Biochemist: How does a nanobody grip a mostly helical surface where greasy side chains lie among charged ones? It has to cover the former without stranding the latter away from water. The target is an ABM domain-containing protein from Actinomycetes.

Target sequence: MILARFKMKSGCKEEFLRLLQPVLEGVAKDPACACVVVHDNPEDAQEIILYEIWKGTVEEFLRVELAKPYRVEYMARMPELIVEKTVEWLAPLSEWASDLTSSEDITISGRGAGPPAEGERRGQ

Starting nanobody: QVQLQESGGGLVQAGGSLRLSCVASGRTSRADLNVWFRQAPGKERKFVAAIQYGIILYAESVKGRFTISRDNAKNTVHLQMNSLKPEDTAVYYCHSIFVELGEEYWGKGTQVTVSS

Structural biologist: Structures and outcomes alike come from computation, not from an assay. Numbering runs sequentially along each chain, without an antibody scheme. The starting nanobody, our initial working design, has no reliably predicted placement on the target.

Biochemist: How does Val35Leu/Tyr53Leu/Glu100Ile, spanning the binder's three CDR loops, alter the interaction?

Structural biologist: The predicted interaction is diminished. The candidate trades an aromatic ring and a charge for aliphatic groups and enlarges position 35. Neither version docks convincingly, and no single swap can be blamed.

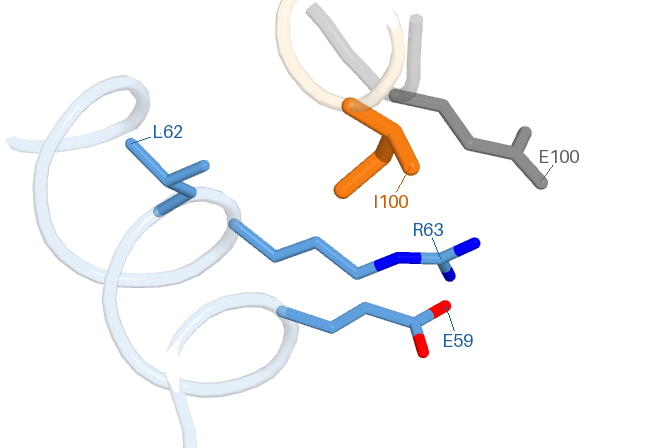
Glu100Ile near target Glu59, Leu62 and Arg63, with the old binder laid onto the new pose, the old side chain gray, the new orange and target residues blue. The close-ups each come from a single predicted structure, whose polar contacts are dashed; the discussion ignores those that don't recur across predictions.

Biochemist: Summarise the consequence of Glu104Asp in CDR3.

Structural biologist: Essentially unaltered binding is predicted. The acid stays on a shorter arm, and placement remains uncertain. The working design stands.

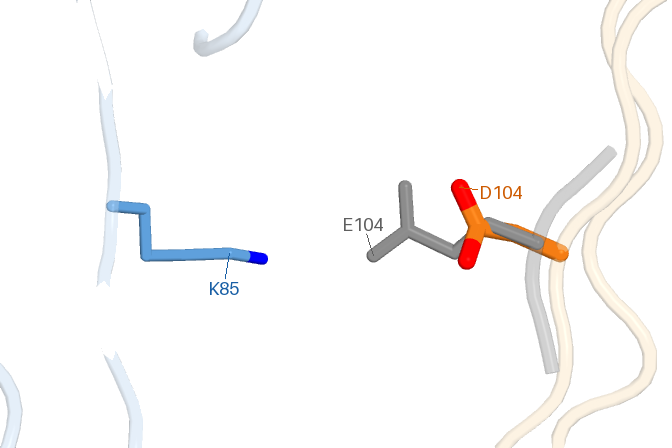
Glu104Asp beside target Lys85.

Biochemist: How does Gln52Val in CDR2 compare with the working design?

Structural biologist: It falls short in predicted affinity. A flexible amide becomes a short, branched hydrocarbon, but there are no dependable contacts to explain the loss.

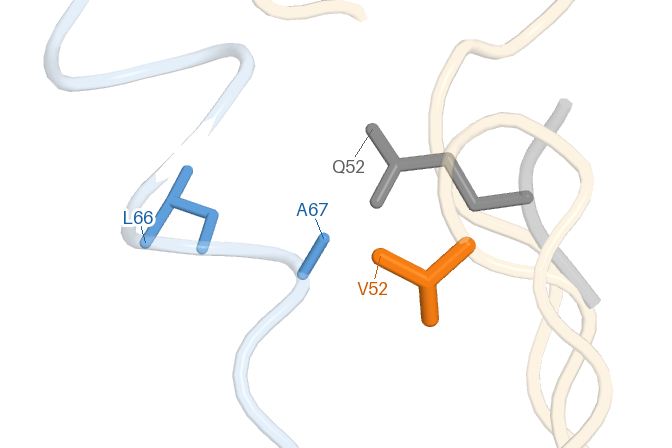
Gln52Val near target Leu66 and Ala67, with the old binder laid onto the new pose.

Biochemist: Is the binder improved by Val35Asp in CDR1?

Structural biologist: It appears not; modelled binding worsens. Burying a carboxylate is generally costly, though with neither version settled on the target, that explanation is a guess.

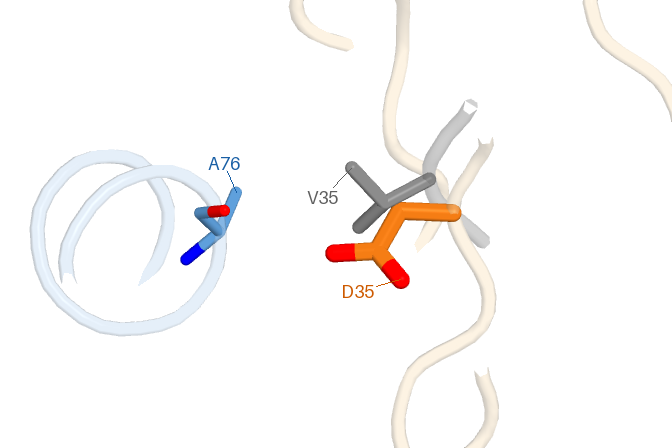
Val35Asp beside target Ala76.

Biochemist: What does Val99Leu in CDR3 do to the interaction?

Structural biologist: It enhances it in the prediction. A well-defined complex now emerges, with binder Leu99 against target Leu66, Ala67 and Met75. Leucine's extra reach probably lets it nestle into this nonpolar helical patch. This candidate becomes the working design.

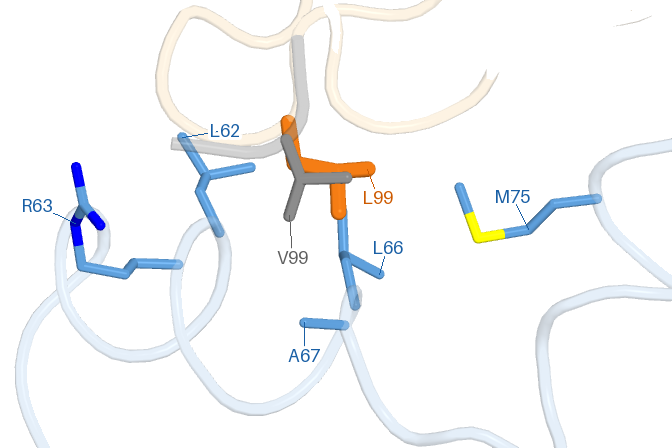
Val99Leu among target Leu62, Arg63, Leu66, Ala67 and Met75.

Biochemist: And the consequence of Val35Met?

Structural biologist: Greatly reduced binding is expected. Binder Val35 rests against target Ala76, and with methionine the docking becomes unreliable. Together with the aspartate result, this suggests a spot suited to something compact and nonpolar.

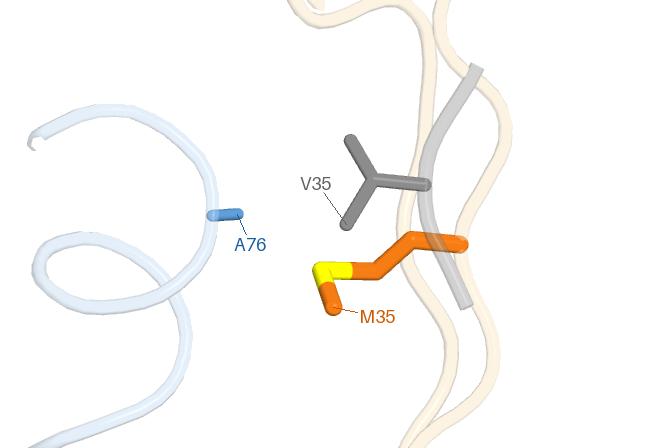
Val35Met beside target Ala76.

Biochemist: How does His95Phe, at the base of CDR3, compare?

Structural biologist: It closely matches the working design in predicted affinity. Histidine only grazes target Pro79, whereas phenylalanine lies against it. Aromatic rings often pair well with proline, but the fuller contact brings no clear gain, so histidine stays.

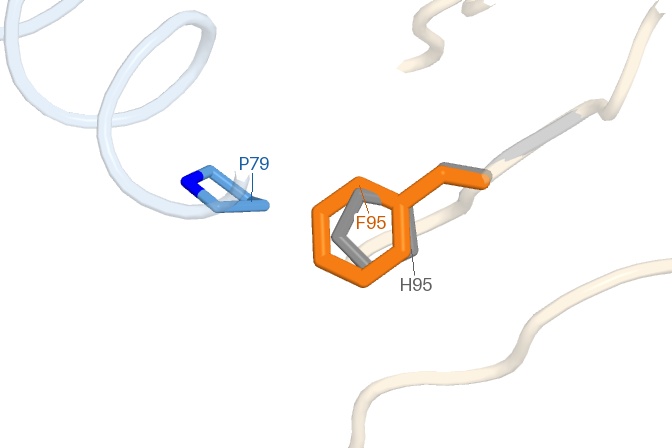
His95Phe beside target Pro79.

Biochemist: Is the binder improved by Gln52Met?

Structural biologist: It appears so, computationally. Glutamine contacts target Val72; methionine keeps that and adds Ala67 and Met75. A flexible, nonpolar chain seems to fit this patch, and valine's earlier result suggests that greasiness alone is insufficient. Met52 joins Leu99 in the working design.

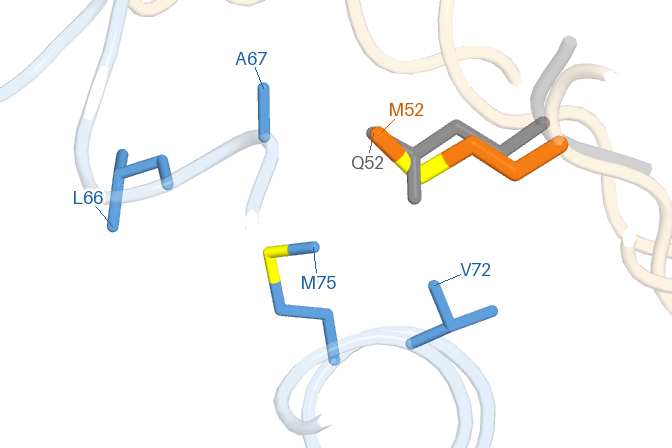
Gln52Met among target Leu66, Ala67, Val72 and Met75.

Biochemist: State how Leu33Ile/Met52Phe/Glu104Asp alters the interaction.

Structural biologist: The modelled interaction is sharply diminished. In the working design, CDR1's Leu33 covers target Met75 and Ala76, Met52 sits in its patch, and Glu104 forms a salt bridge with target Lys85. The candidate has no trustworthy placement. Shifted branching, a rigid ring or a shorter acid could each contribute; Glu104Asp was neutral alone, but in a binder not yet clearly docked.

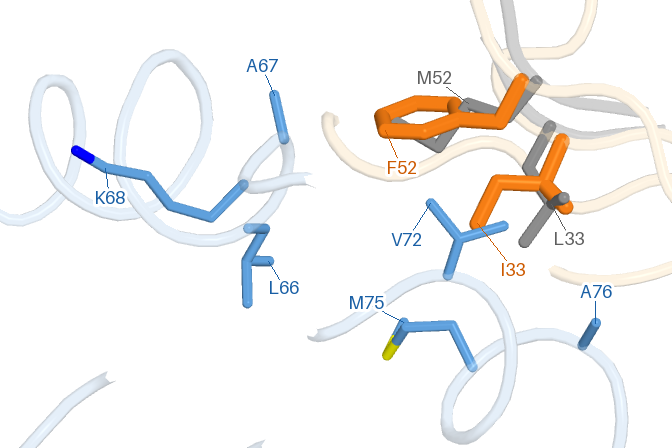
Met52Phe and Leu33Ile near target Leu66, Ala67, Lys68, Val72, Met75 and Ala76.

Biochemist: What follows from the reversal Leu99Val?

Structural biologist: Much weaker predicted binding. With Met52 present, binder Leu99 contacts target Leu66 and Ala67, while valine retains only Leu66. That supports the idea that reach matters here, and leucine stays.

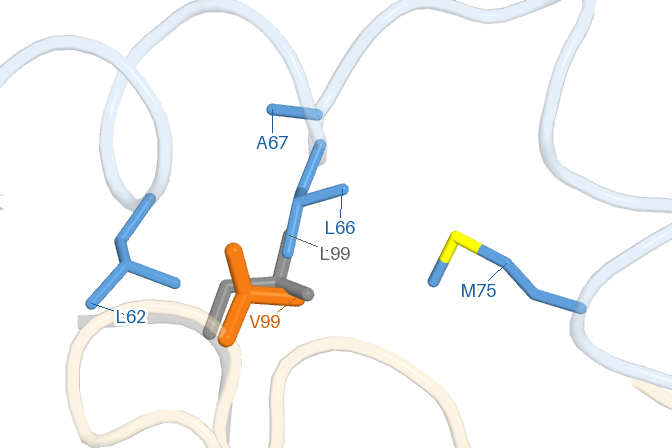
Leu99Val among target Leu62, Leu66, Ala67 and Met75.

Biochemist: Where does Ala50Asn/Ile55Leu/Glu104Gln stand against the working design?

Structural biologist: Far below it in computed affinity. In the working design's CDR2, Ala50 skims target Ala76 and Ile55 lies on Pro69 and Val72. The candidate adds a polar group at the first, reshapes the second and removes the charge that pairs with target Lys85. Its docking is uncertain, and the swaps cannot be judged separately.

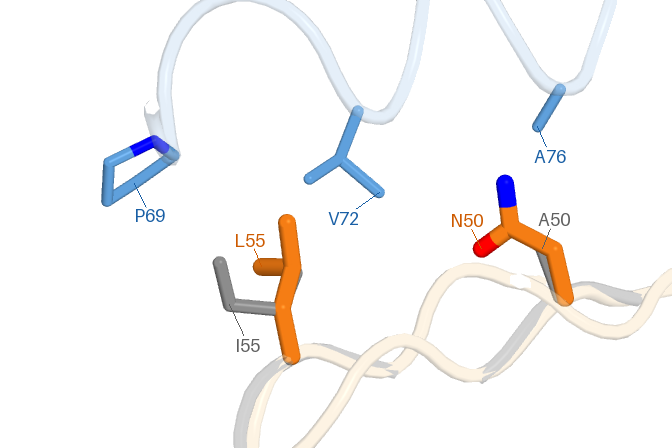
Ile55Leu and Ala50Asn near target Pro69, Val72 and Ala76, with the variant laid onto the earlier design's pose.

Biochemist: Does Ala50Leu improve the binder?

Structural biologist: Apparently not; predicted binding worsens greatly. Alanine's light touch on target Ala76 might look like room to fill, yet with leucine the complex is no longer well defined. I infer that there is little space for a larger side chain.

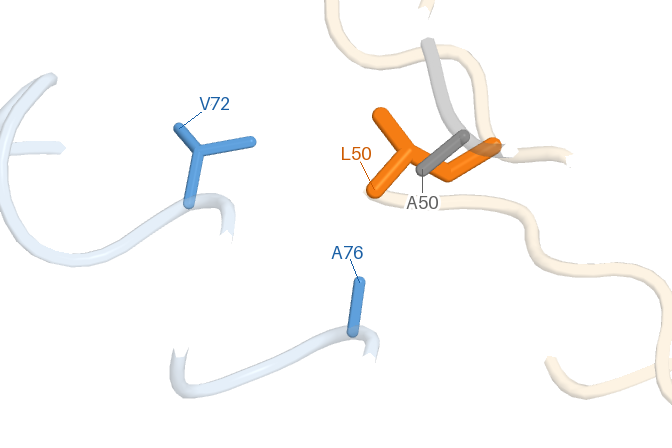
Ala50Leu near target Val72 and Ala76.

Biochemist: How does Leu99Tyr change the interaction?

Structural biologist: It is diminished in the model. Tyrosine keeps target Leu66 but exchanges Ala67 for Met75, while binder Met52 loses its own contact with Met75. The ring may intrude on its neighbour's share of the patch.

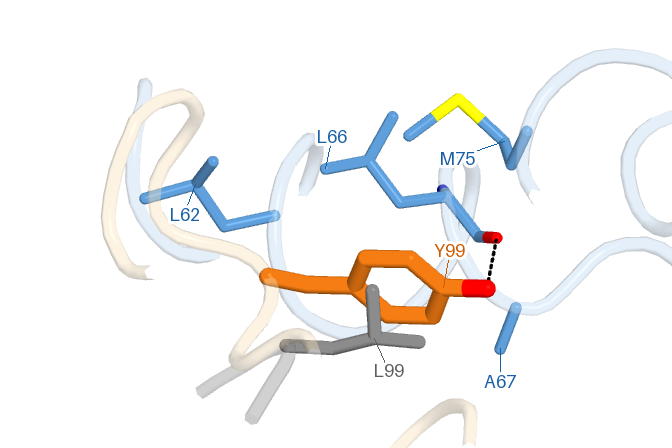
Leu99Tyr among target Leu62, Leu66, Ala67 and Met75.

Biochemist: Summarise the effect of Leu99Met.

Structural biologist: Reduced binding is predicted. As with tyrosine, target Leu66 is kept, Met75 replaces Ala67, and binder Met52 parts from Met75. Every alternative tried here misses Ala67, so leucine's particular shape seems to matter. It remains in the working design.

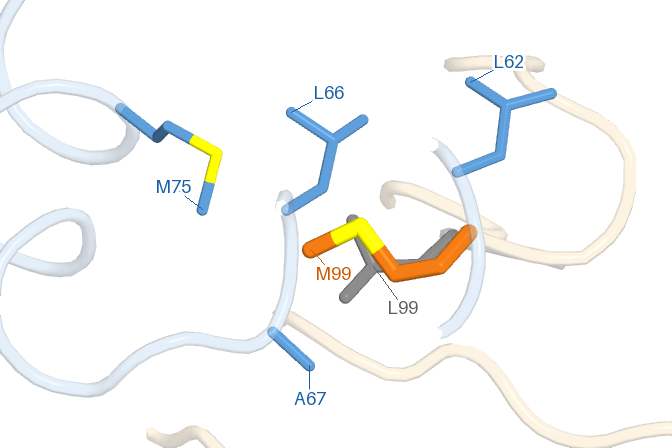
Leu99Met among target Leu62, Leu66, Ala67 and Met75.

Biochemist: How does His95Phe compare now that Met52 is present?

Structural biologist: It falls short of the working design in expected affinity. Phenylalanine again turns a glancing touch on target Pro79 into real packing. The contacts do not explain why a previously neutral swap now costs something. Histidine is kept.

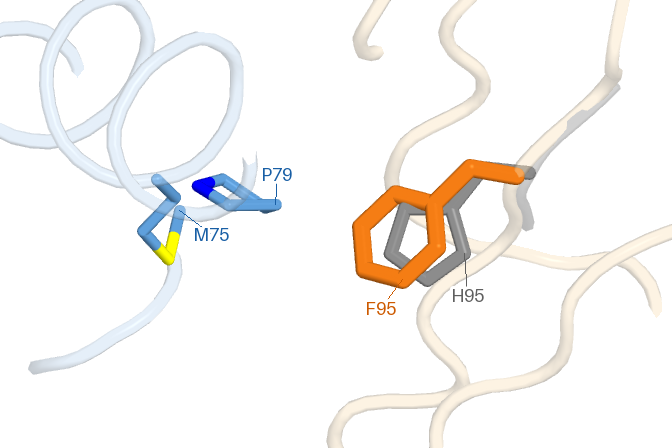
His95Phe near target Met75 and Pro79.

Biochemist: Is the binder improved by Gly102Phe in CDR3?

Structural biologist: The prediction says so. Glycine merely brushes target Leu62, whereas phenylalanine lies against Leu66 and the strand residue Lys85, whose long stem offers nonpolar surface. The ring probably fills vacant space between helix and strand. Phe102 is carried forward.

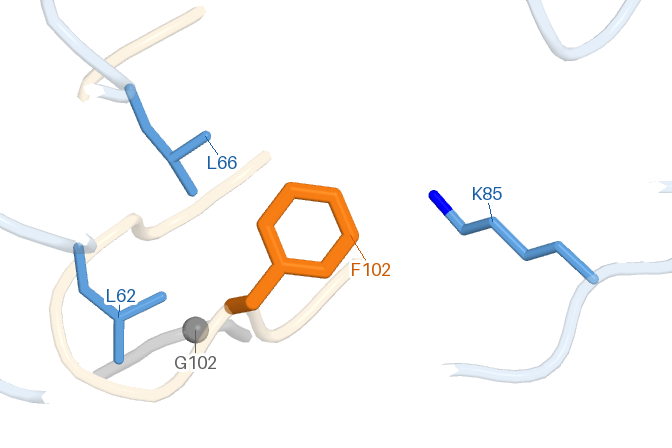
Gly102Phe among target Leu62, Leu66 and Lys85.

Biochemist: State how Ala31Asp/Tyr53Gly/Ile97Phe alters the interaction.

Structural biologist: The predicted interaction is enhanced. Binder position 31 in CDR1 has no stable target contact either way, and trimming Tyr53 in CDR2 gives up only a faint touch on target Ala67. In CDR3, Phe97 presses on target Met75, which isoleucine hardly reaches.

Elsewhere, binder Glu100 gains packing against target Arg63, and Phe102 leaves Lys85 while picking up Leu62 and Val87. CDR3 may be seated better, but no swap can take the credit alone. All three are kept.

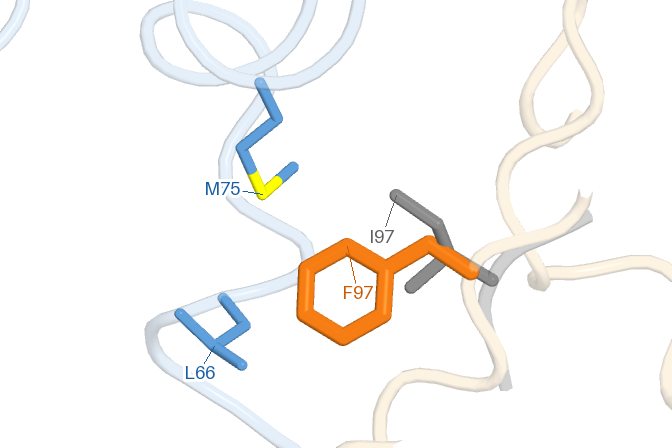
Ile97Phe near target Leu66 and Met75.

Biochemist: Which design comes out best overall?

Structural biologist: That last candidate, carrying Ala31Asp/Gln52Met/Tyr53Gly/Ile97Phe/Val99Leu/Gly102Phe. It is predicted to bind far better than the starting nanobody, with a confidently modelled interface.

Final sequence: QVQLQESGGGLVQAGGSLRLSCVASGRTSRDDLNVWFRQAPGKERKFVAAIMGGIILYAESVKGRFTISRDNAKNTVHLQMNSLKPEDTAVYYCHSFFLELFEEYWGKGTQVTVSS

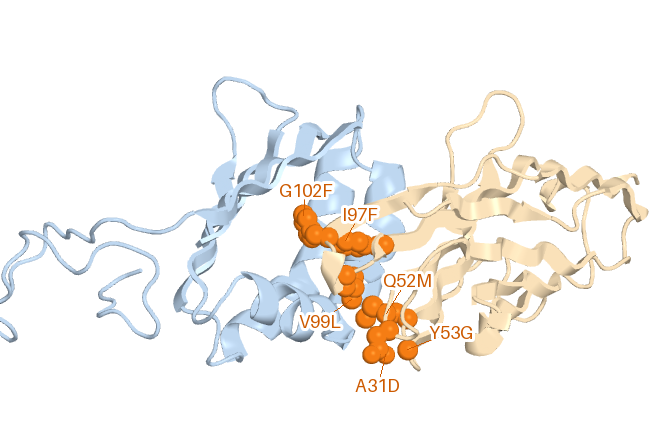
The whole final complex, with the target pale blue, the binder pale orange and side chains that differ from the start as orange spheres.

Biochemist: So what does this target want from a binder?

Structural biologist: The predictions favor closely fitted nonpolar side chains over target Leu66, Ala67, Val72, Met75 and Ala76. The best-supported choices are leucine at binder position 99 and flexible methionine at 52, with compact Val35 and Ala50 facing Ala76. They also favor an aromatic ring at 102, which finally spans target Leu62, Leu66, Val87 and Trp89.

Other contacts are modelled but not isolated by a swap in a docked design. Binder Leu33 and Phe97 cover target Met75, and Ile55 and Leu57 flank Val72. From the framework, Phe37 and Trp106 meet target Pro79, while Phe47 lies on Ala76 and Arg77 and makes a backbone hydrogen bond to Glu80. Binder acids Glu44 and Glu104 pair with target Lys9 and Lys85, respectively.

The predictions argue against extra bulk at 35 or 50, aspartate at 35, valine at 52, and valine, tyrosine or methionine at 99. Phenylalanine at 95 offers no advantage, so added hydrophobic contact seems to pay only where its shape fits.